Nanobody designs against a macrolide ABC transporter ATP-binding protein

The target is the ATP-binding protein of a macrolide ABC transporter from Alicyclobacillaceae, possibly a single domain of it. The site spans helices, strands and loops, and mixes leucines and phenylalanines with polar and charged residues.

Target sequence: MIQLQQVSKTFKTGQGKVAALENINLAIKQGEFVVMTGPSGSGKSTLLSLIGLLVAPSEGTLRIGPHETSRLNERDKTELRNQKIGFVFQFPGLVNTLTARENVLLPKLFNGKLTAEDGRRADELLAEVGLSDKSDRRPHELSGGEQRRVTLARALINDPDLILADEPTGALDKGNSYRIMELFLRFHRAGKTIFMVTHDPELIAYGNRRLELQNGRIRYDNRAESTNGTIAPTI

Starting nanobody: QVQLVESGGGLVQPRGSLRLSCAASGFTLSGLIMSWYRQAPGKEREMVSTISRDGSFTNYSDSVKGRFTISRDNAKNTVYLHMNSLKPEDTAVYYCNALLGNAIPWGQGTQVTVSS

Every structure and outcome here comes from a prediction model, and none is measured in the lab. Numbering is sequential along each chain, with no antibody scheme. Substitutions are always in the binder, and each design is compared with the baseline, the best design up to that point.

T50Y, in CDR2, is predicted to be strongly deleterious. The threonine only grazes target V95, and with tyrosine the model cannot place the nanobody with confidence. There may be too little room for a ring here.

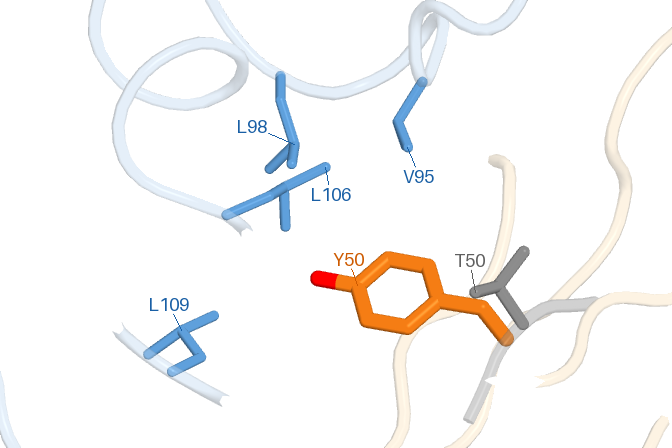
Binder T50Y with target V95, L98, L106 and L109; in the close-ups, the old side chain is gray, the new one orange and the target blue. Here and below, any dashes link polar atoms that lie close in one sampled model; the text counts only contacts that most of the models share.

N102M, in CDR3, is expected to give a stronger binder. The asparagine skims target F89, F91 and D166, whereas methionine settles against L48, S49, G52, L54 and F87. A flexible, nonpolar chain probably suits this largely hydrophobic patch. The design becomes the baseline.

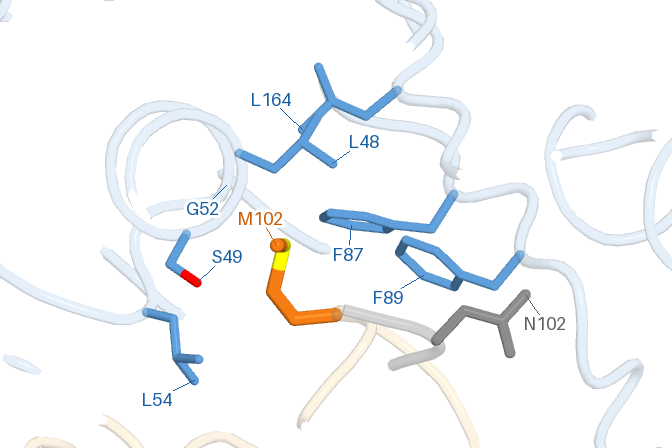
N102M with target L48, S49, L54 and F87, the old binder overlaid on the new pose.

F27L/G31L/L100I is far less likely to bind, by the model. In the baseline, F27 in CDR1 rests on target L54, the backbone of G31 hydrogen-bonds to target R81, and L100 in CDR3 lies against target P107 and R154. The variant has no reliable pose, and the blame cannot be assigned to one substitution.

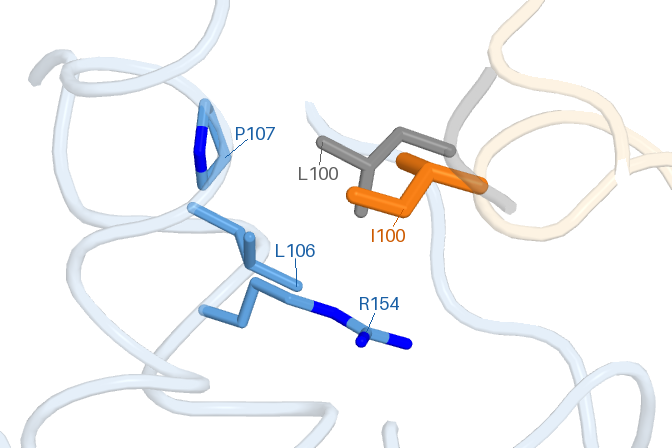
L100I with target L106, P107 and R154.

G31A alone is predicted to be deleterious. The backbone hydrogen bond to target R81 gives way to glancing contact with T78 and R81, and binder T28 leaves target E74. Even a methyl group may be enough to shift CDR1.

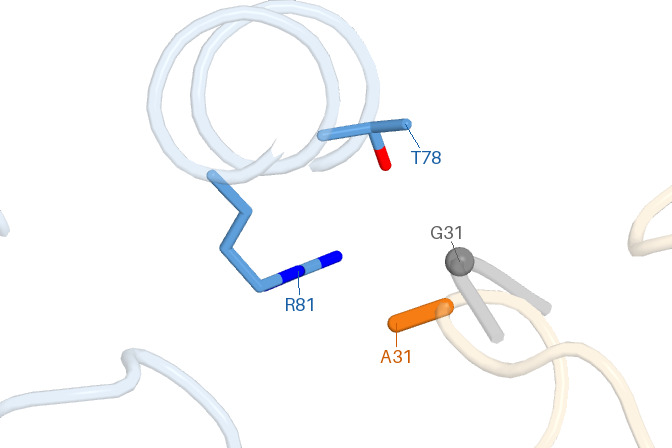
G31A with target T78 and R81.

For A103L, in CDR3, the prediction is neutral. Leucine keeps the alanine's contacts with target F89 and D166 and adds L48, while binder M102 loses target G52. Gain and loss may cancel, and the baseline keeps alanine.

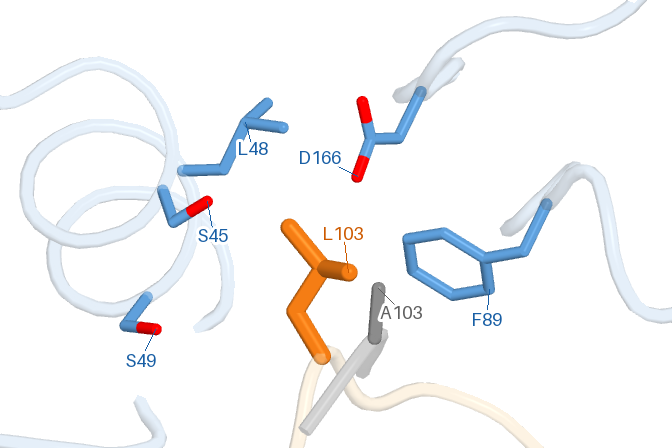
A103L with target L48, F89 and D166.

With F27G, the nanobody is expected to be a weaker binder. The ring that covers target L54 is gone, and glycine only brushes L54 and V55. The cost probably comes from lost hydrophobic contact, and perhaps from a floppier CDR1.

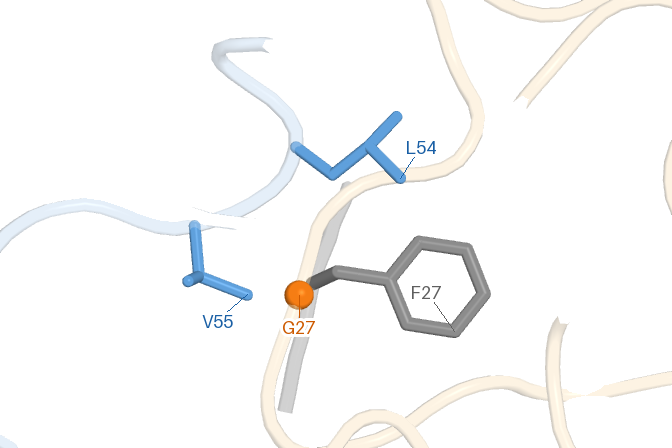
F27G with target L54 and V55.

G101R, in CDR3, makes binding less likely, by the model. Glycine hardly reaches target F87 and F89, whereas arginine lies on L54 and F87 and hydrogen-bonds to the backbone of G52. However, it brings a positive charge close to target R81, and binder M102 and A103 lose target G52 and F89, respectively. Repulsion and displaced neighbors plausibly outweigh the new contacts.

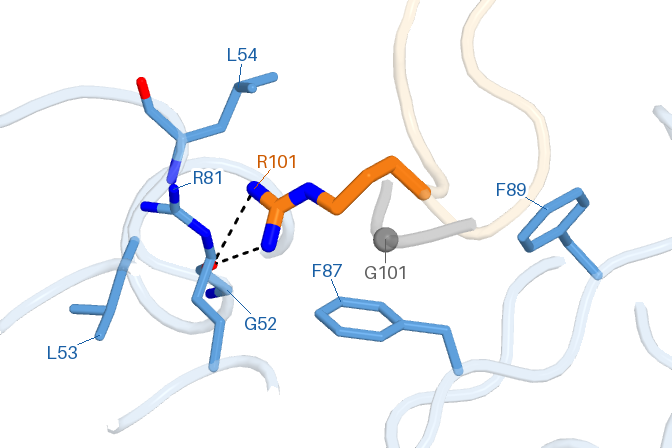
G101R with target G52, L54, R81 and F87.

S52W, in CDR2, is predicted to be deleterious. Serine sits against target F110, while tryptophan meets L106 and L109 instead. Binder R53 loses its hydrogen bond to target N82, F57 comes off target F110, and L100 comes off target P107. The bulky ring appears to unsettle the surrounding interface.

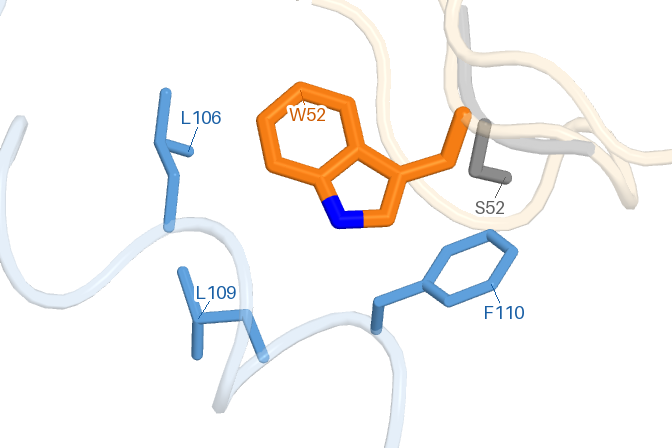
S52W with target L106, L109 and F110.

S30F, in CDR1, is expected to bind about as well as the baseline. Serine just reaches target E74, and phenylalanine leans on E74 and R75. These charged residues probably offer a nonpolar ring little reward, and serine stays.

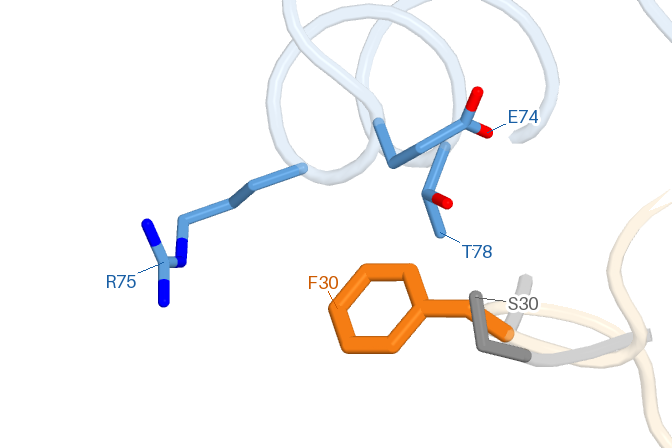
S30F with target E74, R75 and T78.

The model finds R53H, in CDR2, more likely to bind. Arginine touches target T78 and hydrogen-bonds to N82 and N111. Histidine gives these up to rest on F110, and binder L99 gains target P92. A compact ring against an aromatic side chain may be worth more than the bonds of a long, flexible arginine. H53 joins the baseline.

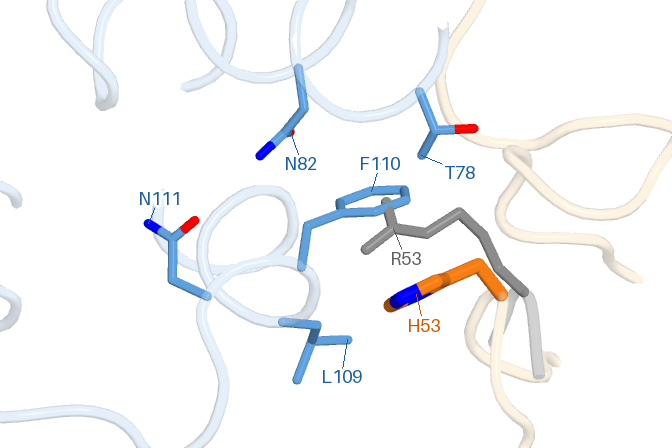
R53H with target T78, N82, F110 and N111.

G101I is predicted to be beneficial. Where glycine makes only faint contact, isoleucine packs against target L54 and F87, as arginine does, but without the charge near R81. That seems to outweigh losses elsewhere: binder V2 leaves target F11, and G31 loses its bond to R81. Binder L99 also trades target P92 for G93. The substitution is carried forward.

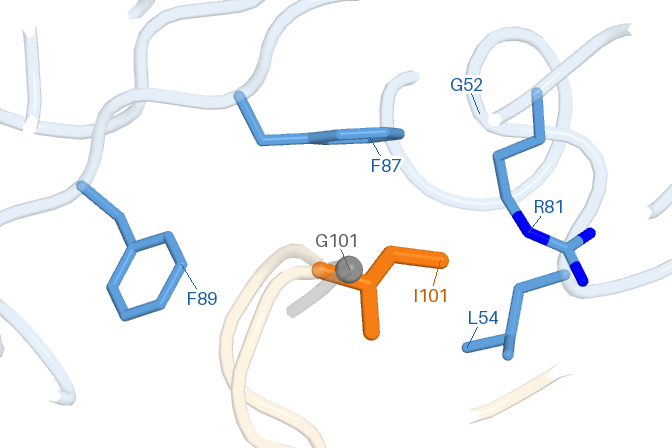
G101I with target L54, R81 and F87.

G31A/I101G/M102N is expected to be a much weaker binder. It removes the side chains that pack on target L48, S49, L54 and F87, and adds a methyl where G31 grazes target T78, R81 and F110. No trustworthy pose emerges. The result agrees with the earlier single substitutions, though their shares cannot be separated here.

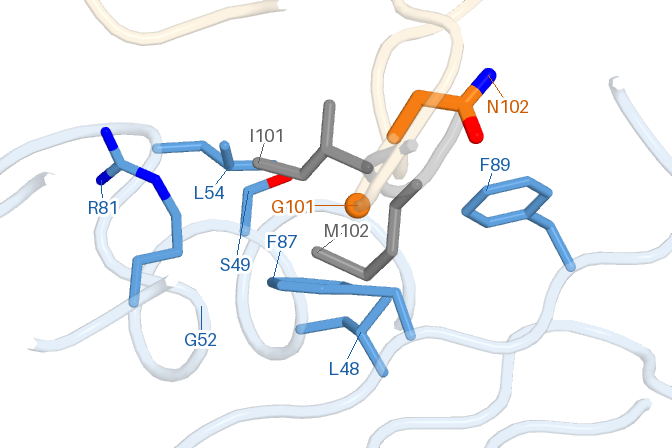
M102N and I101G with target L48, S49, L54 and F87.

For T28N/L32E/I33Y, all in CDR1, the predicted effect is strongly deleterious. N28 touches target E74 more lightly than threonine does. E32 forms a salt bridge with target R81, which leucine only brushes, and Y33 keeps the isoleucine's contact with target F110 while hydrogen-bonding to the backbone of L106 and F110. Binder M47, F57 and A103 gain contacts, but L100 loses target L106 and I104 loses target L54. These mixed changes do not explain so large a drop.

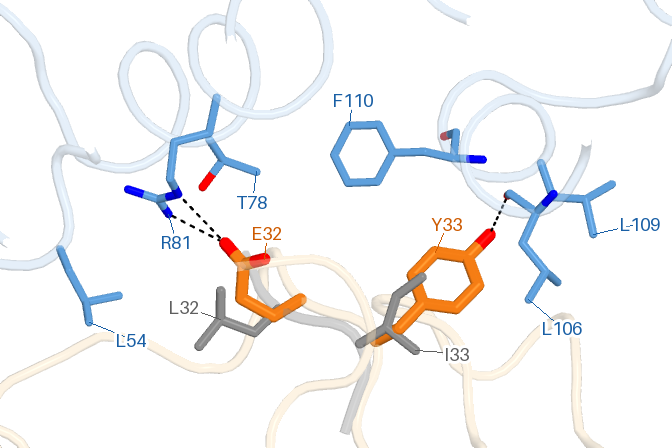
I33Y and L32E with target R81, L106 and F110.

G26Q/M102N/A103F is more likely to bind, by the model. In CDR1, a glycine that scarcely meets target V55 becomes a glutamine that lies on F11 and K12 and hydrogen-bonds to the K12 backbone. In CDR3, F103 takes over target L48, S49 and F87 from the methionine, and N102 sits on target F89, which A103 had only grazed. Binder V2 regains target F11, while L100 loses target L106. The hydrophobic patch stays covered, which may be why methionine can now be spared. No substitution can be credited alone, and all three enter the baseline.

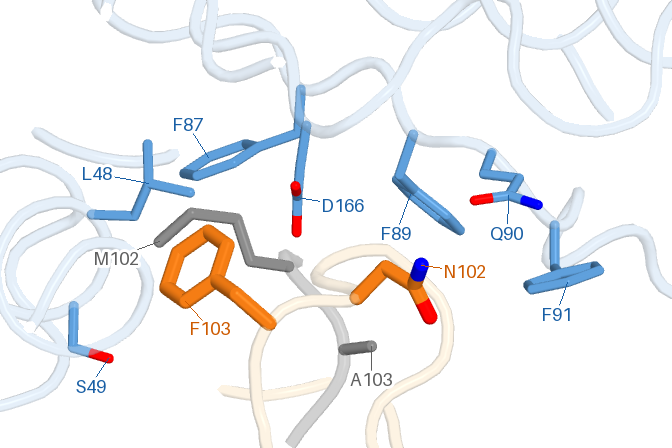
M102N and A103F with target L48, S49, F87 and F89.

I101G, on this baseline, is expected to give a weaker binder. Packing on target F87 fades to light contact with G52, R81, F87 and F89, and binder L100 loses target P107. The isoleucine evidently still contributes with F103 present.

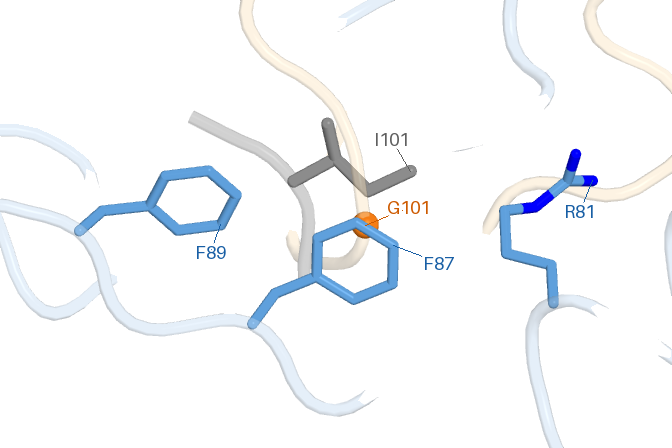
I101G with target R81, F87 and F89.

Q26W/T50Y/L99H is predicted to be highly deleterious. W26 stays on target F11 and K12 but lacks the glutamine's hydrogen bond. Y50 presses on target V95 and L106, while binder N59 loses V95. In CDR3, H99 keeps target V95 and swaps the leucine's packing on G93 for a bond to its backbone. T50Y is a suspect, given its result alone, but the others may contribute.

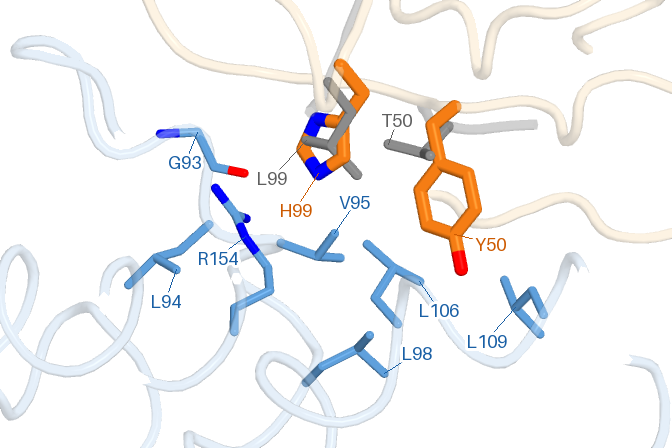
L99H and T50Y with target G93, V95 and L106.

N102D comes out neutral in the prediction. Aspartate rests on target F89 just as asparagine does, while binder F103 gains target L54 and I101 loses target F87. The position appears to tolerate a negative charge without profiting from it, and asparagine stays.

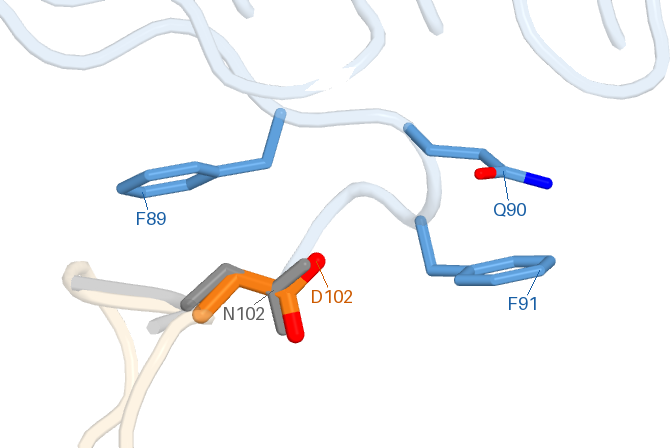
N102D with target F89, Q90 and F91.

The best design is the starting nanobody with G26Q/R53H/G101I/A103F, position 102 having returned to asparagine. Its modelled interface is confident, and it is expected to be a much stronger binder than the start.

Final sequence: QVQLVESGGGLVQPRGSLRLSCAASQFTLSGLIMSWYRQAPGKEREMVSTISHDGSFTNYSDSVKGRFTISRDNAKNTVYLHMNSLKPEDTAVYYCNALLINFIPWGQGTQVTVSS

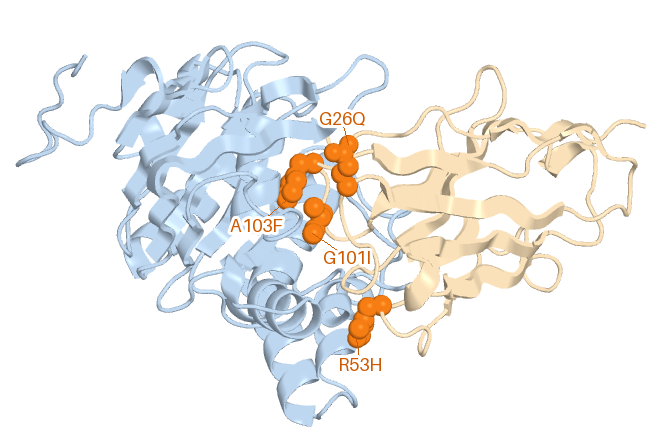
The final complex, with the target pale blue, the binder pale orange and the side chains that differ from the start as orange spheres.

Against this target, the predictions favor nonpolar cover of the patch formed by L48, S49, L54 and F87. The binder supplies it with isoleucine at 101 and a large hydrophobic side chain nearby, either methionine at 102 or phenylalanine at 103, while F27 and I104 lie on target L54. With F103 present, position 102 can be asparagine or aspartate.

Elsewhere, the predictions favor histidine over arginine at binder position 53, against target F110, and glycine at 31, beside target R81. The best design also has Q26 bonded to the backbone of target K12, L99 and N59 on target V95, and L100 on target P107 and R154, although none of these is tested alone.

The model disfavors large rings at binder positions 50 and 52, glycine at 27 or 101, and a positive charge at 101 near target R81. Added hydrogen bonds or salt bridges do not guarantee a predicted gain, and neither does added bulk, especially when neighboring residues lose their contacts.